The target is the bacterial ribonuclease VapC.

Target sequence: MITAVDSSVLLDVFLPDPDHGPASAAALRRCLAEGSLIACDVVWAEVAPRFPSEDLVRRAMGELGVAFVAQDEETALLAGSAWRAYRRAGGRRERLVPGFLVGAHARLRADRLLTRDRGFYRRWFRGLRLVEPTP

Starting nanobody, numbered sequentially along its chain: QVQLVETGGGLVQPGGSLKLSCAASGSISNFLFMGWYRQAPGKQRELVATMFRFGGPYSEDSVKGRFTISRDNAKNTVYLQMNSLKPEDTAVYYCNAFEVGPNAREYWGQGTQVTVSS

Predicted complex (target, then binder):
Amino acid sequence: MITAVDSSVLLDVFLPDPDHGPASAAALRRCLAEGSLIACDVVWAEVAPRFPSEDLVRRAMGELGVAFVAQDEETALLAGSAWRAYRRAGGRRERLVPGFLVGAHARLRADRLLTRDRGFYRRWFRGLRLVEPTP
Amino acid sequence: QVQLVETGGGLVQPGGSLKLSCAASGSISNFLFMGWYRQAPGKQRELVATMFRFGGPYSEDSVKGRFTISRDNAKNTVYLQMNSLKPEDTAVYYCNAFEVGPNAREYWGQGTQVTVSS
Repeated sequence: MITAVDSSVLLDVFLPDPDHGPASAAALRRCLAEGSLIACDVVWAEVAPRFPSEDLVRRAMGELGVAFVAQDEETALLAGSAWRAYRRAGGRRERLVPGFLVGAHARLRADRLLTRDRGFYRRWFRGLRLVEPTP
Repeated sequence: QVQLVETGGGLVQPGGSLKLSCAASGSISNFLFMGWYRQAPGKQRELVATMFRFGGPYSEDSVKGRFTISRDNAKNTVYLQMNSLKPEDTAVYYCNAFEVGPNAREYWGQGTQVTVSS
């Protein structure tokens, strides 16, 4: 089973978040035990600034078992389609938000998405299986 | 502010054992990783073993099965048990740690010499 992970769960571990960190670490370990973990280029870019070097980012992600899996044309076009639906529903954002790229990547390259932001992904990515950290 | 202090290096015959210790002088509540690097003369510093704060140990393939990293949370100390030592293990061994949080930073110890020689 391939699990995509978003920045919220990774940042809980890397900040760390004292309230969410333990649950997010446990969820990452459980999802890795059930298969593999992936994260797209947007997620890697969002977590990288927490580290003083690229080598430490690679070590941290490697220790968690998170593989880099890039966006492609199909994931980009699906993200655009989801954003079009958002705008048709009255969304006012002037630029594509990163969550559309993360959701589309998970929908096409993984079996499920591990996130703390269920509402956004449920609303805009119907059929995407969601998993969230539990205490 | 935090210092890493290595102990346990020395001279040992091939096939022998050493146990390295790395103790932090202050709080490690935000340390994400603690581990060991080594540098042989004329070579680049290389990772030997590391431990994620909430995870299990990792050792590089060249030392897997011979070296074991472990952690004593009560003492804020990480150990490297080195067995079946070979001459190619001769190096300065450095403790390394990475602190996460508002002022994320990396710490290095001063190193301890390990020499494996007949």

All structures and binding outcomes here come from computation, not from measurement.

Round 1. With the starting nanobody as the template, what follows from the swaps F33Y/F98S, in its binding loops CDR1 and CDR3?

Prediction: The modelled interface deteriorates. One ring gains a hydroxyl and the other gives way to a small polar group. Neither design can be placed reliably on the target, so contacts cannot explain the result.

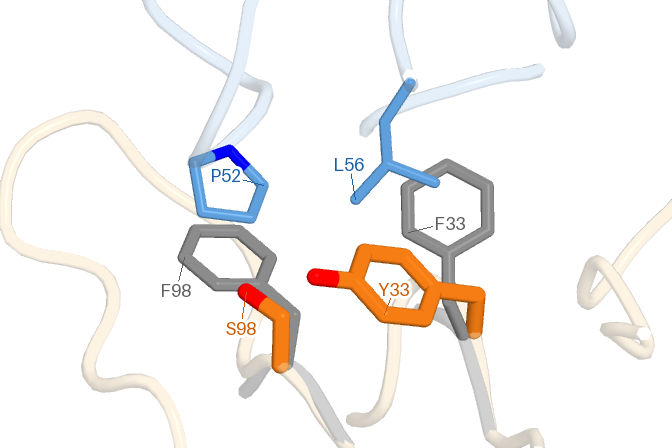
F33Y/F98S near target P52 and L56, with the old binder overlaid on the new pose, old side chains in gray, new ones in orange and target residues in blue. Each close-up shows one of several predicted models, with close polar atoms joined by dashes; the text counts only contacts that most of the models share.

Round 2. What does N96G/F98N do in CDR3?

Prediction: The predicted effect is negative. Glycine adds flexibility and asparagine replaces a hydrophobic ring, but the binding position remains uncertain.

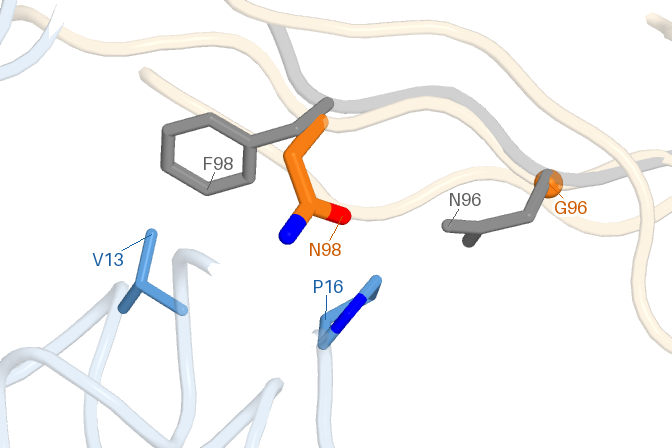
N96G/F98N near target V13 and P16, with the old binder overlaid on the new pose.

Round 3. How does L32V/E106Y, in CDR1 and CDR3, compare with the template?

Prediction: It is inferior by the score. A hydrophobic side chain shortens and an acid becomes aromatic, with no dependable structure to show which matters.

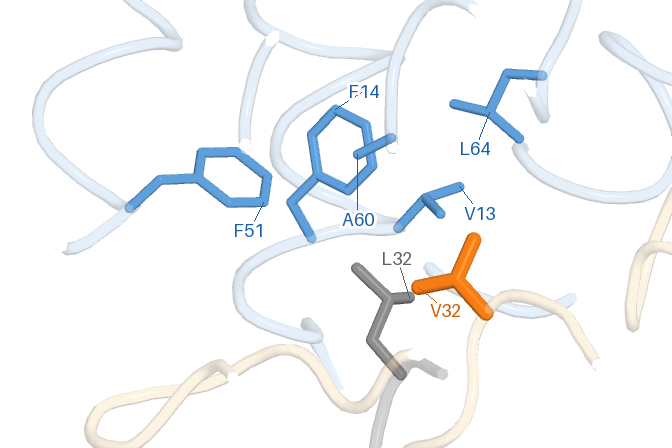
L32V near target V13, F14, F51, A60 and L64.

Round 4. What if two phenylalanines, in CDR2 and CDR3, become leucines through F54L/F98L?

Prediction: Predicted binding is about the same, and the template stays. Leucine keeps both sites hydrophobic, which may explain the tolerance, though the pose is still unresolved.

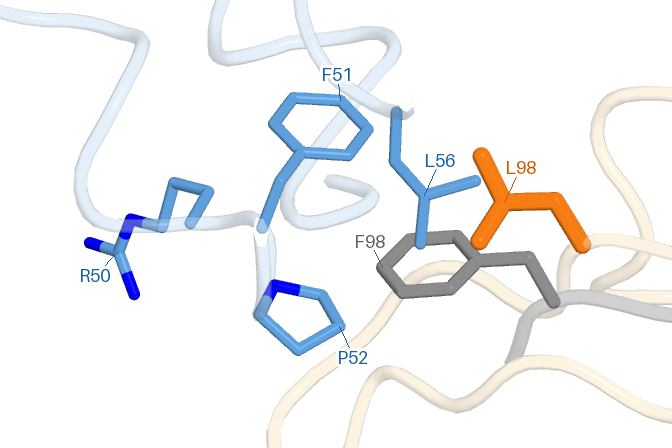
F98L near target R50, F51, P52 and L56.

Round 5. How does F33K/F98E, in CDR1 and CDR3, fare?

Prediction: Predicted binding is weaker. Trading two rings for charges may remove useful hydrophobic surface, but there are no trustworthy contacts to confirm this.

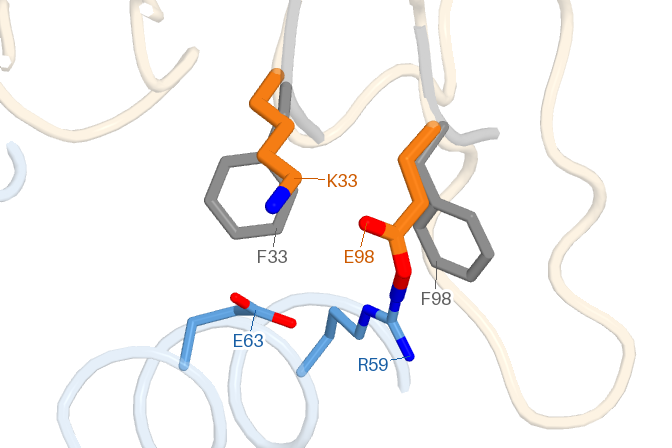
F33K/F98E near target R59 and E63, with the old binder overlaid on the new pose.

Round 6. What happens when T50E/G55D puts two acids into CDR2?

Prediction: The modelled interface deteriorates. The loop gains negative charge and loses a flexible glycine, and the binder still has no settled position.

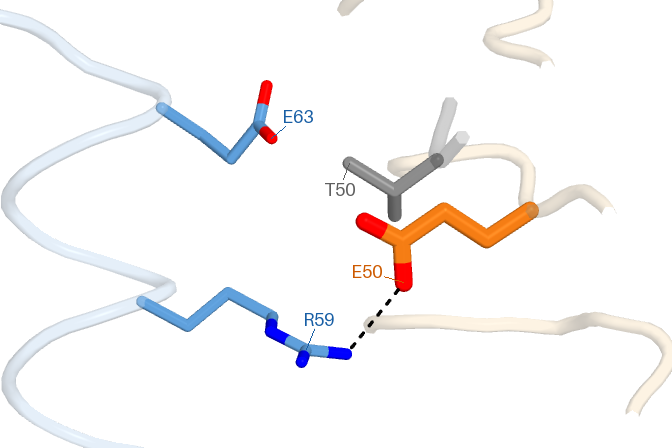
T50E near target R59 and E63.

Round 7. What is the effect of L32K/F52N, in CDR1 and CDR2?

Prediction: The predicted effect is negative. Two more hydrophobic side chains become charged or polar, a possible cost that the uncertain model cannot establish.

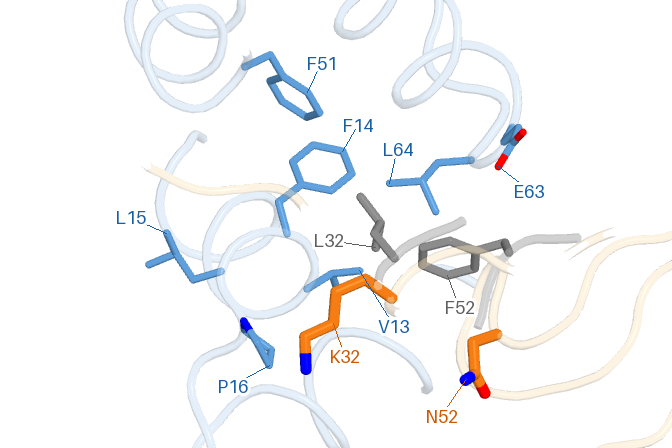
L32K/F52N near target V13, F14, L15, P16, F51, E63 and L64.

Round 8. Where does L32G/N96D, in CDR1 and CDR3, leave the design?

Prediction: It is inferior by the score, again without a reliable pose. All three replacements of binder L32 accompany a decline, suggesting that leucine is useful, though each comes with a second swap.

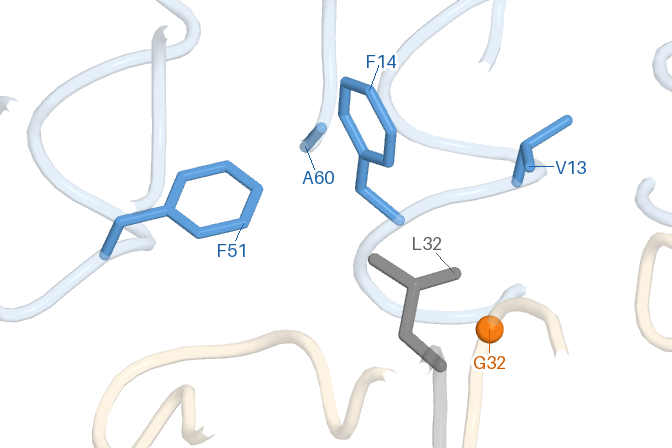
L32G near target V13, F14, F51 and A60.

Round 9. What comes of F33Q/N96A, in the same two loops?

Prediction: Binding is predicted to be weaker. A ring becomes an amide and an amide shrinks to a methyl group, but the placement is too doubtful to reveal a cause.

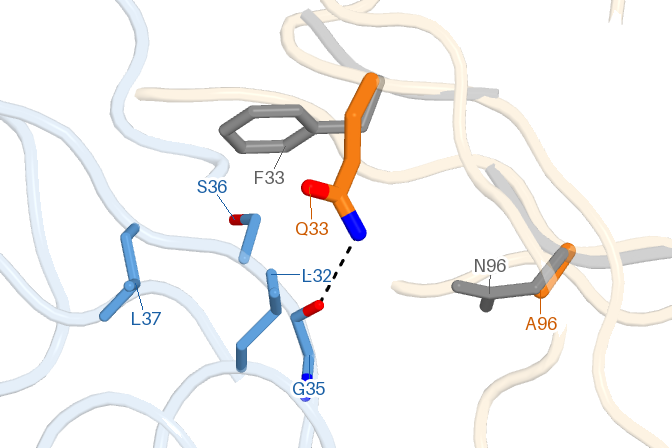
F33Q/N96A near target L32, G35, S36 and L37, with the old binder overlaid on the new pose.

Round 10. How does the design respond to N30R/Y58F, in CDR1 and CDR2?

Prediction: The modelled interface improves greatly, and this variant becomes the template. The binder now adopts a credible pose. Position 30 gains a positive charge and position 58 loses a hydroxyl, yet neither new residue touches the target consistently, so direct contacts do not explain the gain.

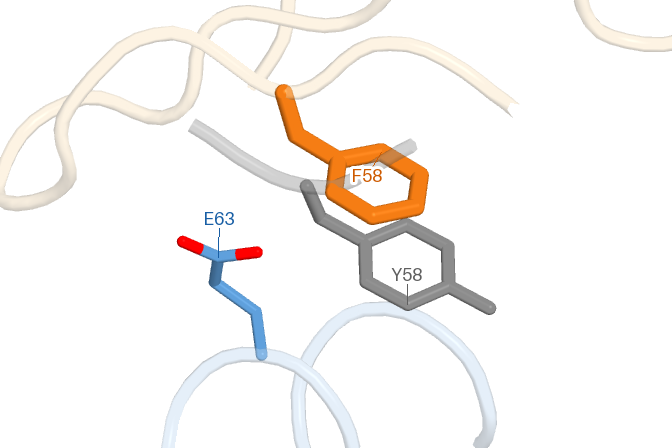
Y58F near target E63.

Round 11. What does R53N/P57S do in CDR2?

Prediction: Predicted binding is much stronger, and both swaps join the template. Binder R53 hydrogen-bonds to the backbone of target V13 and F14 and rests against target P16, whereas the shorter N53 keeps only the bond to V13. Binder S57 grazes target E63, where proline has no lasting contact.

The pose also shifts. Binder F33 now meets target P52 and L56, and binder F58 meets L56 too. In exchange, binder Y37 loses its hydrogen bond to target R59, and binder F98 leaves target F51 and L56. The new seating of the rings may account for the gain, but neither swap can be credited alone.

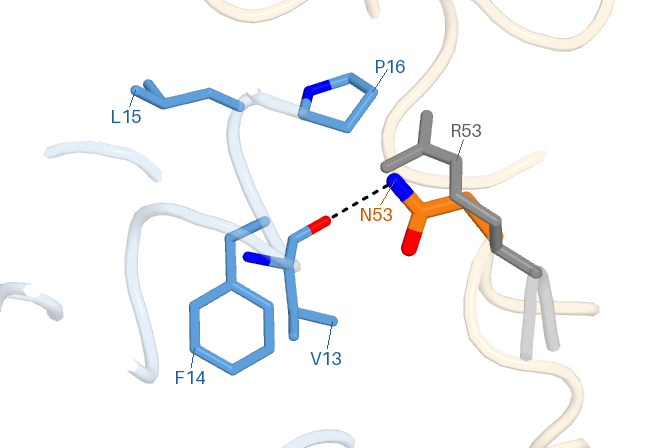
R53N near target V13, F14, L15 and P16.

Round 12. What follows from S29L/G56D, in CDR1 and CDR2?

Prediction: The predicted effect is strongly negative. In the template, binder S29 brushes target P16 and binder G56 brushes target E63, while the variant has no dependable pose. An aspartate beside that glutamate could be repelled, or the loop may simply need glycine.

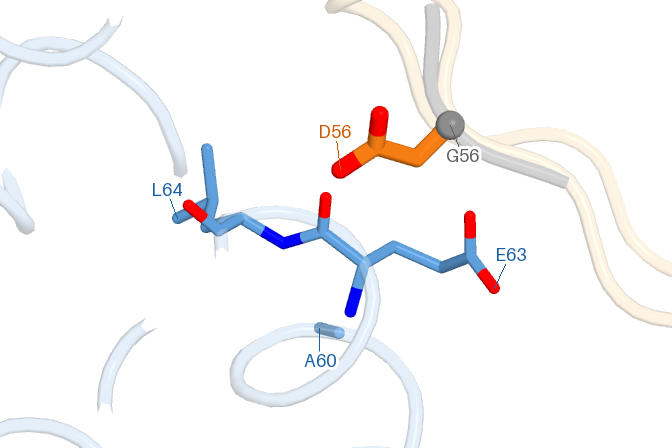
G56D near target A60, E63 and L64, with the variant overlaid on the template's pose.

Round 13. How does G56T/F58I, within CDR2, compare?

Prediction: It is far inferior by the score. Binder T56 sits more firmly against target E63 than glycine does, and position 58 keeps target R59 but trades L56 for E63. Binder F52 loses target R59 and E63, and binder F54 also loses E63. The new side chains seem to engage this helix at the expense of the neighbouring rings.

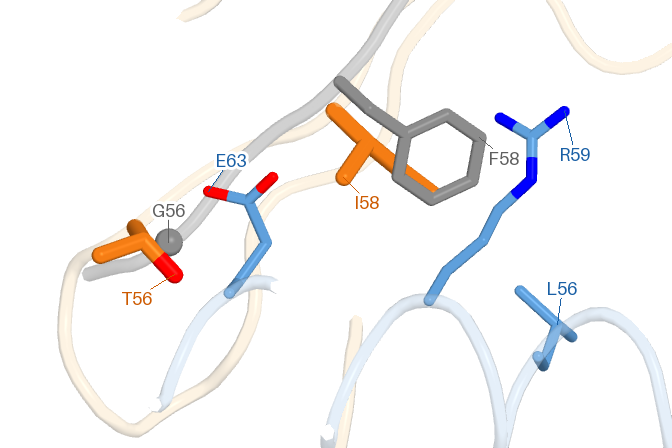
G56T/F58I near target L56, R59 and E63.

Round 14. What if CDR2 takes on two charges through F52E/F54R?

Prediction: The modelled interface deteriorates sharply, and the pose becomes uncertain. In the template, binder F52 lies along target R59, A60 and E63, while binder F54 nestles among target V13, F14, A60, E63 and L64. Burying charges on this largely nonpolar patch is probably costly, even with charged target residues at its edge.

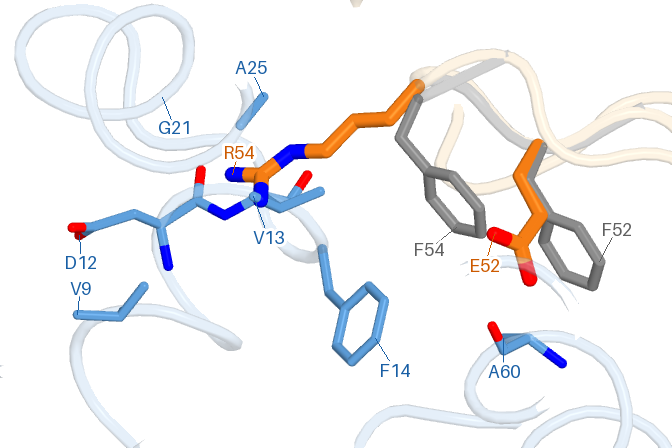
F52E/F54R near target V9, D12, V13, F14 and A60, with the variant overlaid on the template's pose.

Round 15. What is the effect of T50V/F52L, also in CDR2?

Prediction: Predicted binding is much weaker. Binder position 50 loses its hydroxyl and its faint contact with target L56. Binder L52 keeps target A60 and E63 but misses R59. A flat ring may cover the arginine's long side chain better than leucine can, though the swap at 50 could share the blame.

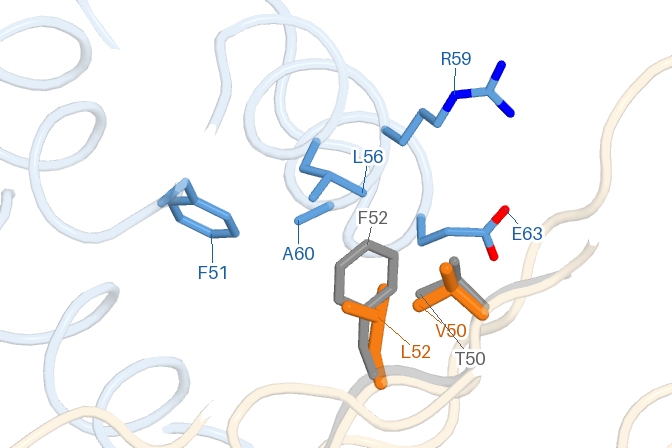
T50V/F52L near target F51, L56, R59, A60 and E63.

Round 16. How does F33L/G56S, in CDR1 and CDR2, fare?

Prediction: By the score, it is far inferior. Binder L33 retains target P52 and L56, binder N53 gains a hydrogen bond to the backbone of target F14, and binder F98 reaches target F51. However, binder S56 presses on target E63 while binder F52 loses that contact. This echoes T56 and suggests that even a small side chain here competes with the ring.

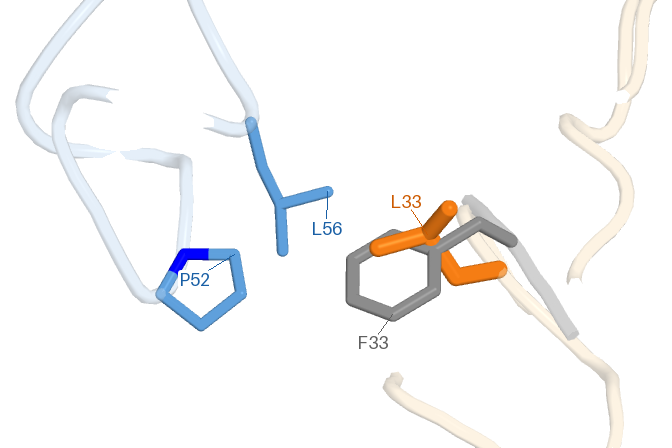
F33L near target P52 and L56.

Round 17. What comes of F33W/G56R at the same positions?

Prediction: The predicted effect is heavily negative, and the binder can no longer be placed reliably. Tryptophan may be too bulky where binder F33 meets target P52 and L56. Arginine could in principle pair with target E63, but declines with acidic, neutral and basic residues at binder position 56 point more to a need for glycine's size or flexibility.

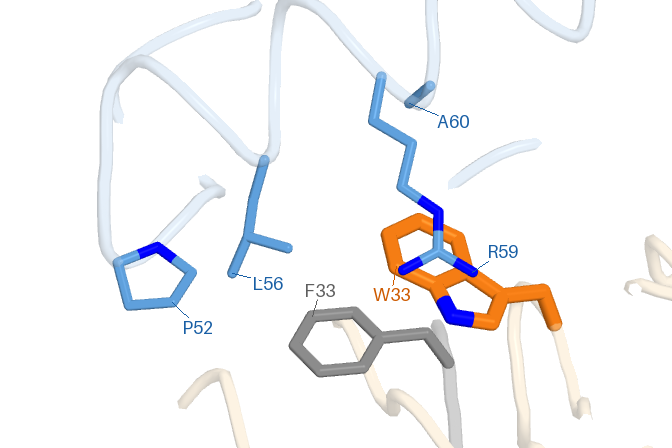
F33W near target P52, L56, R59 and A60, with the variant overlaid on the template's pose.

Round 18. What does V100S/A104Q do in CDR3?

Prediction: The modelled interface improves, and both swaps are kept. Binder V100 only leans on target L15 and R50. S100 still meets L15 and adds hydrogen bonds with R50, involving the side chain and backbone of each residue. Binder A104 has no stable contact, whereas Q104 hydrogen-bonds to the backbone of target P49 and R50.

Nearby, the backbone of binder G101 bonds to target R50 and to the backbone of target L15, and binder F98 regains target F51. Satisfying these polar groups plausibly drives the gain, though the share of each swap is unknown.

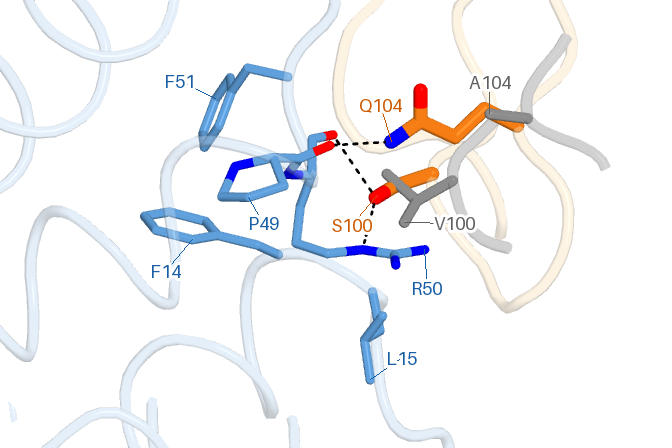
V100S/A104Q near target F14, L15, P49, R50 and F51.

The best design carries N30R/R53N/P57S/Y58F/V100S/A104Q. It is far superior to the start by the score, and its interface is modelled with confidence.

Its sequence: QVQLVETGGGLVQPGGSLKLSCAASGSISRFLFMGWYRQAPGKQRELVATMFNFGGSFSEDSVKGRFTISRDNAKNTVYLQMNSLKPEDTAVYYCNAFESGPNQREYWGQGTQVTVSS

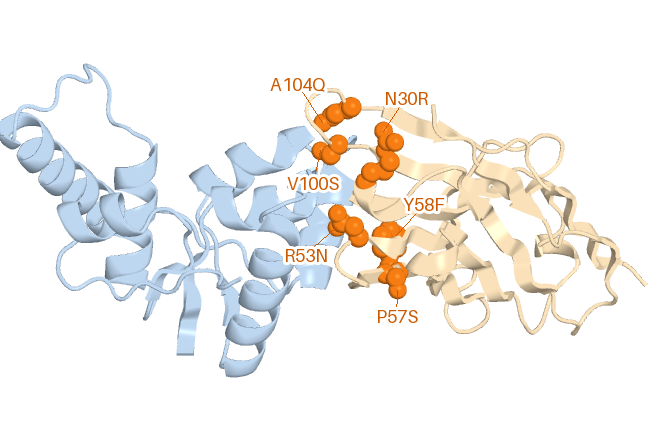
The whole final complex, with the target in pale blue, the binder in pale orange and side chains that differ from the start as orange spheres.

Against VapC, the predictions favor a hydrophobic, largely aromatic core. Binder F54 and L32 cover the patch around target F14, binder F52 and F58 lie along the target helix from L56 to E63, and binder F33 and F98 flank target P52.

Around that core, they favor neutral polar side chains that reach the target's backbone: binder N53 at target V13, and binder S100 and Q104 around target R50, supported by the backbone of binder G101. The binder's framework E60 adds a salt bridge with target R59. Binder R30 and S57 belong to favorable pairs, but their own roles are unclear.

The predictions disfavor charged or polar replacements in the core, resizing the rings at binder positions 33, 52 and 58, and giving up glycine at 56. Because every swap comes in a pair, these preferences for individual positions remain inferences.